The surface of Methylocystaceae acylphosphatase covered by this nanobody is formed mainly by two helices and the loops beside them. It mixes exposed aromatic, aliphatic and proline side chains with several arginines.

Target sequence: MRRKALRIIVSGRVQGVGFRAFLAHAAARLELSGFARNRGQDEVETLVAGEATALEDFARLARHGPPGARVESYREEEASAAEAGEAGFVVAPSV

Starting nanobody (VHH): QVQLQESGGGVVGPGGSLRLACAFSGRTSSISFVAWFRQTPGEERDFVAAISMSGGDTSYGDFVEGRFTITRDNAKNTVNLQMNFLKPEDTADYYCAALLDLGGGRYRFYWGQGTQVTVSS

Structure prediction before any mutation:
């Protein structure tokens, strides 16, 4: 099976609502590597790599977010697995 | 099919401590992630803390600044929030929420009823 990667950016009420913790939990359960971080005042960026079906499940979770979140826009793009790092999922510094 | 009940709220002076508990009943083996939120009147719920039930990893909202600790007790089906050095701005209704893994890539959050924390002088 081939390892794929996605970059996802969500905006709306997505900071201060536990979004990065929610994504880290999801990534661990789905055996995905990568990161999540805040961007600016109203975005969360996440990049994940792993099995294609796990990426689909992760994306579905990211579209909805945790219960306190309100995702107003969602975009995803293909990414290289190298951008996700080698192992594990981290909450990265804000940018 | 899962029920959550918060307890431990109350009134305390500035600098005081409280210990909140979120007790689960029902099909608790499906709970994968538990979080605490807080809400003041007229505002949206803010993230306080979360813990993964399988690995025990924790996360905290920035305003916590090391003052709160989330822990789990799987034998008692509870998640606890130890709150120290409380400030008036911590006054809120505190809610726990549990993420259930429903299988087939589907998840659902369940909420408790909330417990009031009041920090007053």
């Amino acid at each position: 099976m081939r390892r794929k990667a996605l970059r996802i950016i969500v905006s709306g009420r997505v900071q201060g609502v536990g979004f990065r913790a929610f994504l880290a939990h999801a990534a661990a359960r789905l055996e995905l590597s990568g990161f999540a971080r805040n961007r600016g005042q109203d975005e969360v960026e996440t990049l994940v790599a792993g099995e294609a079906t796990a990426l689909e499940d992760f994306a579905r979770l990211a579209r909805h977010g945790p219960p306190g979140a309100r995702v107003e826009s969602y975009r995803e793009e293909e990414a290289s697995a190298a951008e996700a790092g080698e192992a594990g999922f981290v909450v990265a510094p804000s940018v | 099919q899962v029920q959550l009940q918060e307890s431990g709220g109350g009134v305390v002076g500035p600098g005081g401590s409280l210990r909140l508990a979120c007790a689960f009943s029902g099909r608790t083996s499906s709970i994968s992630f538990v979080a605490w939120f807080r809400q003041t009147p007229g505002e949206e719920r803010d993230f306080v803390a979360a813990i993964s039930m399988s690995g025990g990893d924790t996360s905290y909202g920035d305003f916590v600044e090391g003052r709160f600790t989330i822990t789990r007790d799987n034998a008692k089906n509870t998640v606890n929030l130890q709150m120290n050095f409380l400030k008036p701005e911590d006054t809120a209704d505190y809610y726990c929420a549990a993420l259930l893994d429903l299988g087939g890539g589907r998840y659902r959050f369940y909420w408790g009823q909330g417990t009031q924390v009041t920090v007053s002088s």

All structures here are computed, and effects on binding are judged from those models, not measured. Residues are numbered sequentially along each chain, without an antibody scheme.

At the start, the binder's framework residues Glu44 and Asp46 form salt bridges with target Arg13, while binder Phe47 lies against target Val17 and Gly18. CDR1 and CDR2 meet target His25, and CDR3 reaches target Phe22, Arg29, Leu61 and Pro67. Each mutant is compared with the parent sequence, meaning the best design so far.

The first mutant has arginine in place of Ser32, glutamate in place of Asp101 and tyrosine in place of Gly105, and is predicted to bind worse. In the parent, Ser32 hydrogen-bonds to target His25 and Asp101 forms a salt bridge with target Arg29. The mutant cannot be placed reliably on the target, so the fate of these contacts is unknown.

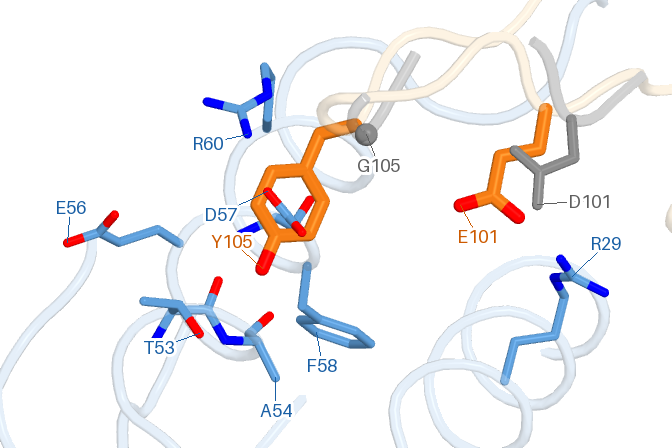
Tyr105 and Glu101 are overlaid on the parent's pose near target Arg29, Asp57 and Arg60, with old side chains gray, new ones orange and target residues blue. The close-ups each come from a single predicted structure, whose polar contacts are dashed; the text follows the consensus of the predictions, so the two can differ.

With phenylalanine in place of Asp101, in CDR3, predicted affinity rises sharply. The aspartate touched only target Arg29, whereas the ring lies against target Phe22, His25, Ala26, Arg29 and Leu61, and a backbone hydrogen bond to Arg29 appears. Binder Tyr107 also gains a hydrogen bond to the backbone of target Gly65. Covering nonpolar surface across both helices apparently outweighs the loss of the salt bridge and of the hydrogen bonds from binder Ser32 and Ser52 to target His25. This mutant becomes the parent sequence.

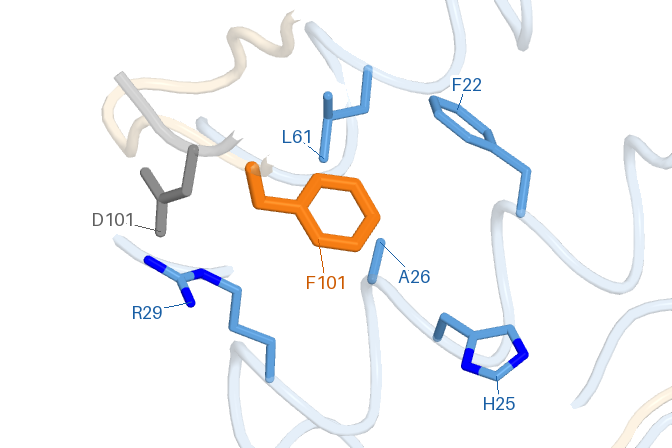
Phenylalanine in place of Asp101, with target Phe22, His25, Ala26, Arg29 and Leu61.

Arginine in place of Gly104, together with phenylalanine in place of Tyr107, is predicted to weaken binding. Of these CDR3 positions, 104 only grazes target Asp57 and Arg60, before and after. Phe107 still meets target Phe22 and Pro67 but, lacking a hydroxyl, loses the bond to target Gly65. The backbone bond of binder Phe101 goes too.

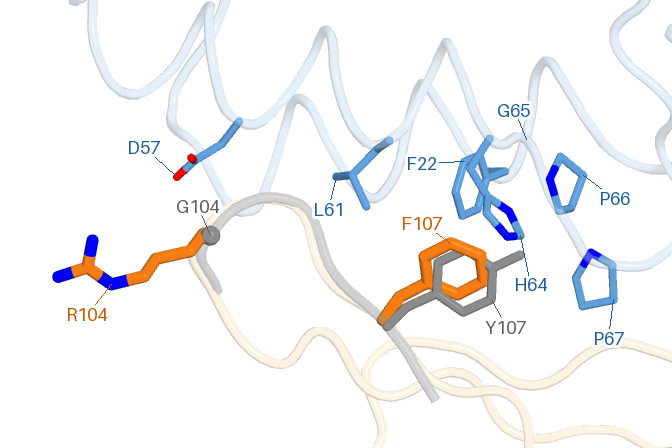
Phe107 and Arg104 in place of tyrosine and glycine, with target Phe22, Asp57, Gly65 and Pro67.

Arginine in place of Gly104, on its own, leaves predicted affinity about the same, and the parent stands. A backbone hydrogen bond to target Arg60 appears while that between binder Phe101 and target Arg29 disappears. The preceding loss therefore seems to involve Phe107, at least in that pairing.

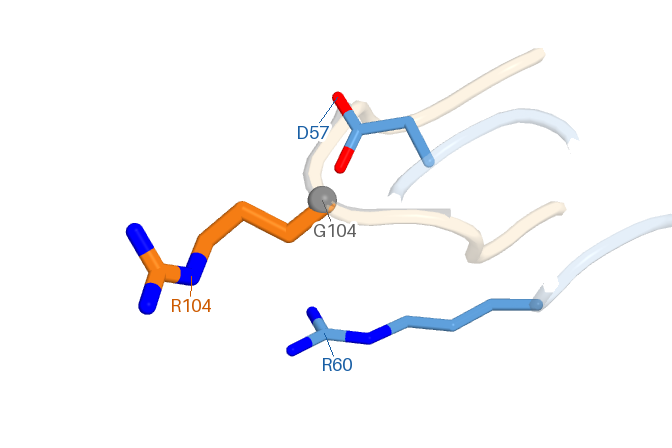
Arginine in place of Gly104, with target Asp57 and Arg60.

A mutant with tyrosine in place of Phe33 and arginine in place of Gly104 is predicted to bind better. Since the arginine alone was neutral, the gain probably comes from Tyr33 in CDR1. The contacts do not show why, because either ring rests on target Phe22 and His25. Both substitutions are carried forward.

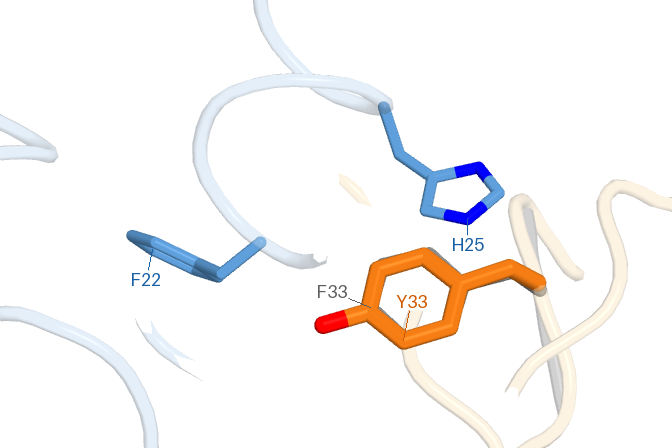
Tyrosine in place of Phe33, with target Phe22 and His25.

Isoleucine in place of Tyr33, alanine in place of Ser52 and proline in place of Leu99 are together predicted to destabilize the complex severely. Ile33 keeps contact with target His25, but positions 33 and 99 both let go of target Phe22, and the salt bridge from binder Asp62 to target Arg20 is lost. Proline may also constrain the CDR3 backbone unfavorably, though the effects cannot be separated.

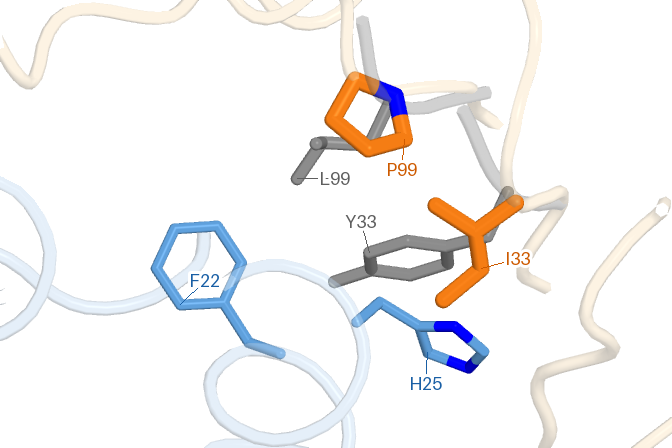
Ile33 and Pro99 in place of tyrosine and leucine, with target Phe22 and His25.

With leucine in place of Met53, methionine in place of Leu99 and alanine in place of Phe109, predicted affinity increases. Leu99 touched target Phe22, while the longer, flexible methionine also reaches target Pro67, which position 109 largely vacates. Binder Trp111 gains contact with that proline, and binder Tyr107 with target Leu61. Position 53 has no lasting contact, so repacking around CDR3 is a plausible but unproven cause. All three substitutions enter the parent sequence.

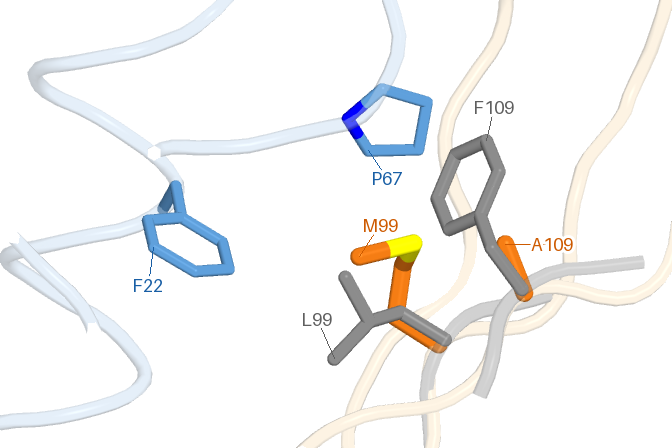
Met99 and Ala109 in place of leucine and phenylalanine, with target Phe22 and Pro67.

Glutamine in place of Arg104 makes no appreciable difference to predicted binding and is not retained. Both residues merely brush target Asp57 and Arg60, so the positive charge seems to contribute little.

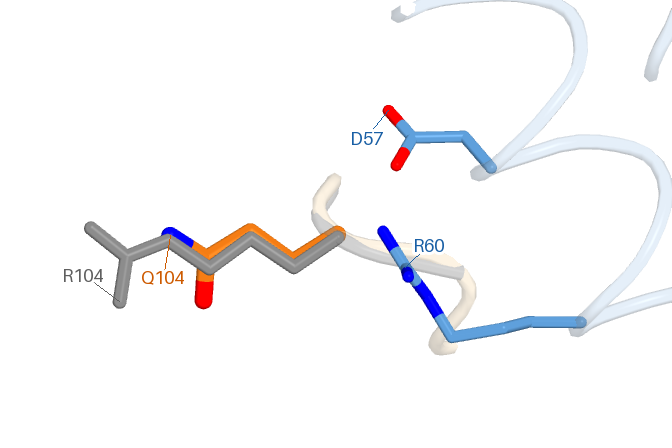
Glutamine in place of Arg104, with target Asp57 and Arg60.

Threonine in place of Tyr33 is predicted to weaken binding. Threonine still touches target His25 and even adds a hydrogen bond to it, while binder Phe101 loses its backbone bond. A small polar side chain appears to be a poor exchange for a broad ring against the histidine.

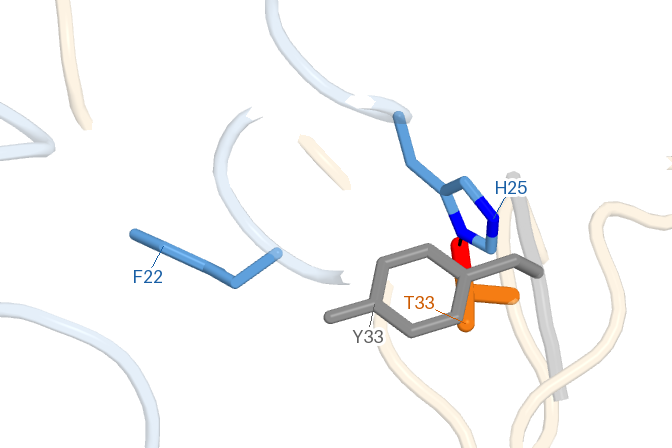
Threonine in place of Tyr33, with target Phe22 and His25.

The next mutant carries leucine in place of Ala50, tyrosine in place of Phe101 and asparagine in place of Tyr107, and its predicted affinity falls. Leu50 settles against target Ala21, and Tyr101 keeps the ring's contacts while hydrogen-bonding to the backbone of target Phe22 and Ala26. Asn107, however, no longer reaches the target loop from Gly65 to Pro67, and binder Asp62 loses its salt bridge. These losses may outweigh the gains, or burying a hydroxyl at 101 may have its own cost.

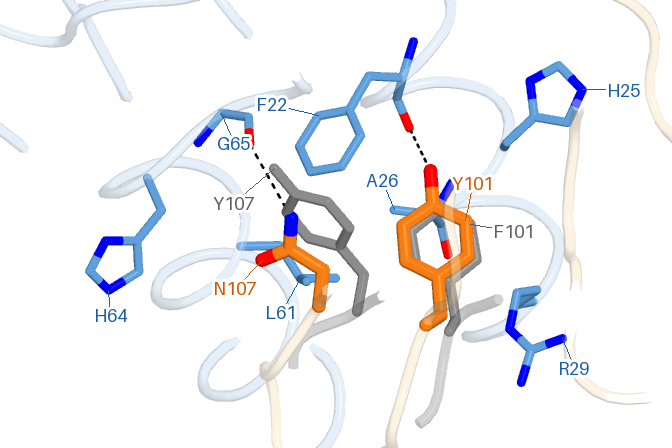
Tyr101 and Asn107 in place of phenylalanine and tyrosine, with target Phe22, Ala26, Leu61 and Gly65.

With phenylalanine in place of Tyr107 as the only substitution, predicted affinity is essentially unchanged. The ring stays on target Phe22 and Pro67, although its other contacts lapse, including the hydrogen bond to target Gly65. The hydroxyl thus seems dispensable in this parent, and the earlier loss with Phe107 may have depended on the surrounding sequence. Tyrosine is kept.

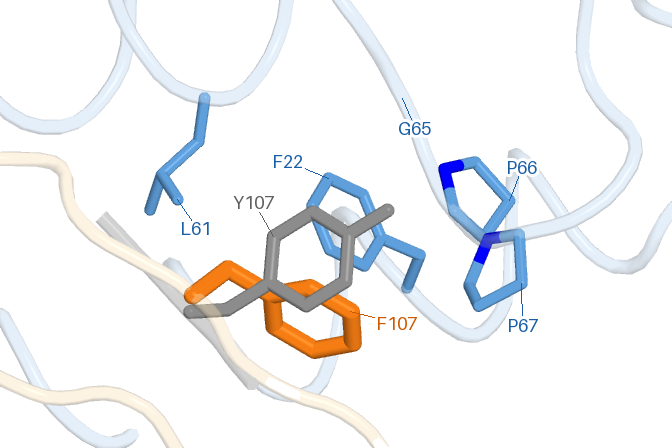
Phenylalanine in place of Tyr107, with target Phe22, Leu61, Gly65, Pro66 and Pro67.

Combining phenylalanine in place of Tyr33, tyrosine in place of Ala50 and glycine in place of Phe101 gives a mutant predicted to bind far worse. No dependable model of the complex emerges. Glycine removes the ring that spanned the target's helices, and a bulky residue at 50 might crowd target Ala21 and His25, but both explanations are conjecture.

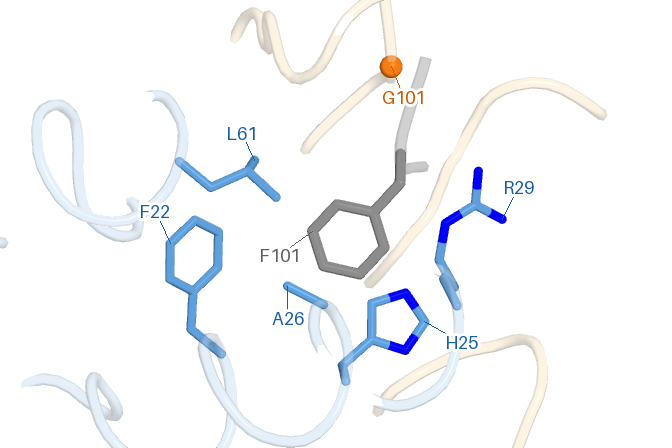
The site of glycine in place of Phe101, with target Phe22, His25, Ala26, Arg29 and Leu61.

Serine in place of Phe101 is predicted to destabilize the complex. Of the ring's broad footprint, only a glancing contact with target Arg29 remains. Binder Ser32 and Ser52 recover their hydrogen bonds to target His25, but as with aspartate at 101, these bonds seem to be worth less than the aromatic packing.

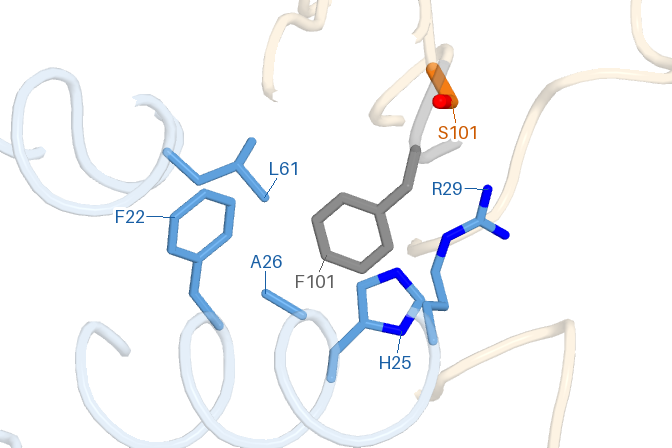
Serine in place of Phe101, with target Phe22, His25, Ala26, Arg29 and Leu61.

With aspartate in place of Ser59 and serine in place of Tyr107, predicted affinity falls steeply. Asp59, in CDR2, contacts target Ala21, but Ser107 gives up target Phe22 and the Gly65 to Pro67 loop. The binder's salt bridges from Asp46 to target Arg13 and from Asp62 to target Arg20 also vanish. Losing the ring is a likely cause, consistent with the Asn107 mutant, though a charge beside nonpolar alanine may contribute.

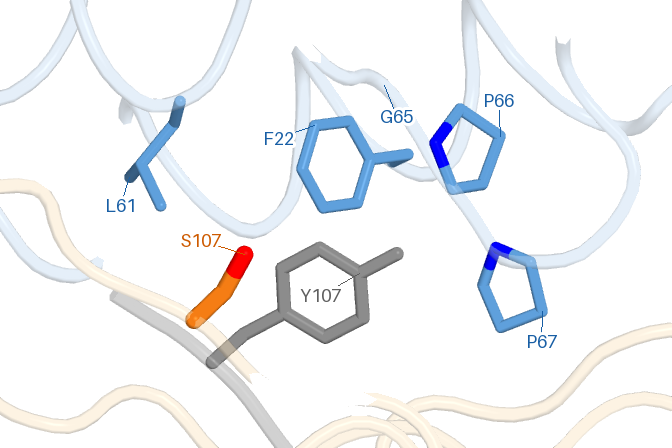
Serine in place of Tyr107, with target Phe22, Leu61, Gly65, Pro66 and Pro67.

Histidine in place of Tyr33 is predicted to weaken binding greatly. The new ring still rests on target His25, but binder Met99 leaves target Phe22 and binder Phe101 loses its backbone bond. Each of those losses also occurs in a neutral mutant, so the contacts do not explain the size of the effect. The smaller, more polar imidazole may simply be a poorer partner for the target's histidine.

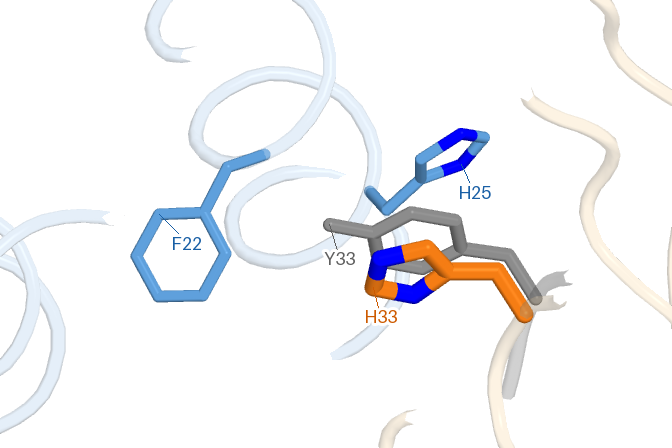
Histidine in place of Tyr33, with target Phe22 and His25.

A mutant bearing isoleucine in place of Tyr33, leucine in place of Ile51 and histidine in place of Phe101 is predicted to bind much worse. Its position on the target is too uncertain for contacts to be read. It replaces both rings that lay against target His25, and the result agrees with the losses seen when either is replaced alone.

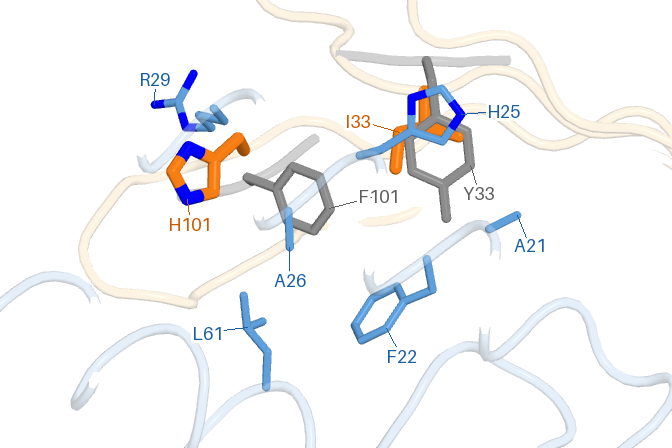
His101 and Ile33 are overlaid on the parent's pose near target Phe22, His25, Arg29 and Leu61.

Proline in place of Arg104 is predicted to bind about as well as the parent, which is retained. The position remains at the fringe of target Asp57 and Arg60. The backbone bond between binder Phe101 and target Arg29 is again lost without evident penalty.

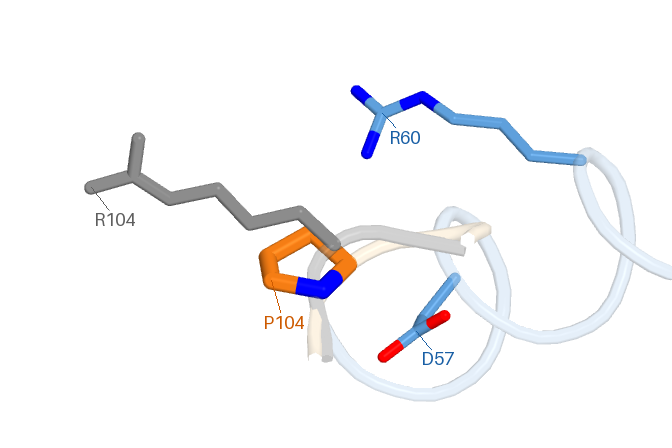
Proline in place of Arg104, with target Asp57 and Arg60.

The best design overall differs from the start by Tyr33, Leu53, Met99, Phe101, Arg104 and Ala109. It is predicted to bind far better than the starting nanobody, and its interface is modelled with confidence.

Final sequence: QVQLQESGGGVVGPGGSLRLACAFSGRTSSISYVAWFRQTPGEERDFVAAISLSGGDTSYGDFVEGRFTITRDNAKNTVNLQMNFLKPEDTADYYCAAMLFLGRGRYRAYWGQGTQVTVSS

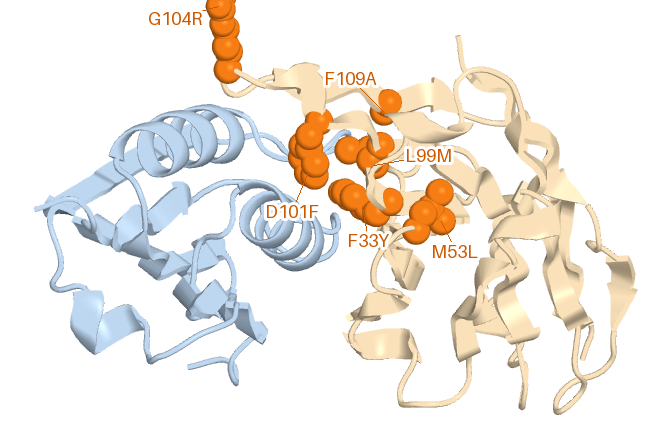
The whole final complex, with the target pale blue, the binder pale orange and side chains that differ from the start as orange spheres.

Against this target, the predictions favor aromatic rings at three binder positions. Phenylalanine at 101 has the clearest support, spanning target Phe22, His25, Ala26, Arg29 and Leu61. At 33, against target His25, tyrosine does better than threonine, histidine and probably phenylalanine. At 107, a ring covers target Phe22 and Pro67, with tyrosine the safer choice and phenylalanine tolerated in the final sequence. Methionine at 99 reaches the same two target residues, although it was favored only as part of a group with Leu53 and Ala109.

The binder's framework completes the modelled interface, with Glu44, Asp46 and Asp62 pairing with target Arg70, Arg13 and Arg20, respectively. Binder Phe47 lies along target Gly16 to Gly18, and binder Trp111 meets target Pro67. None of these framework positions was varied, so their importance is inferred from contacts alone. Binder position 104 is permissive, accepting glycine, arginine, glutamine or proline. The predictions disfavor small or polar replacements for the three rings, even where the exchange brings a new hydrogen bond or a salt bridge.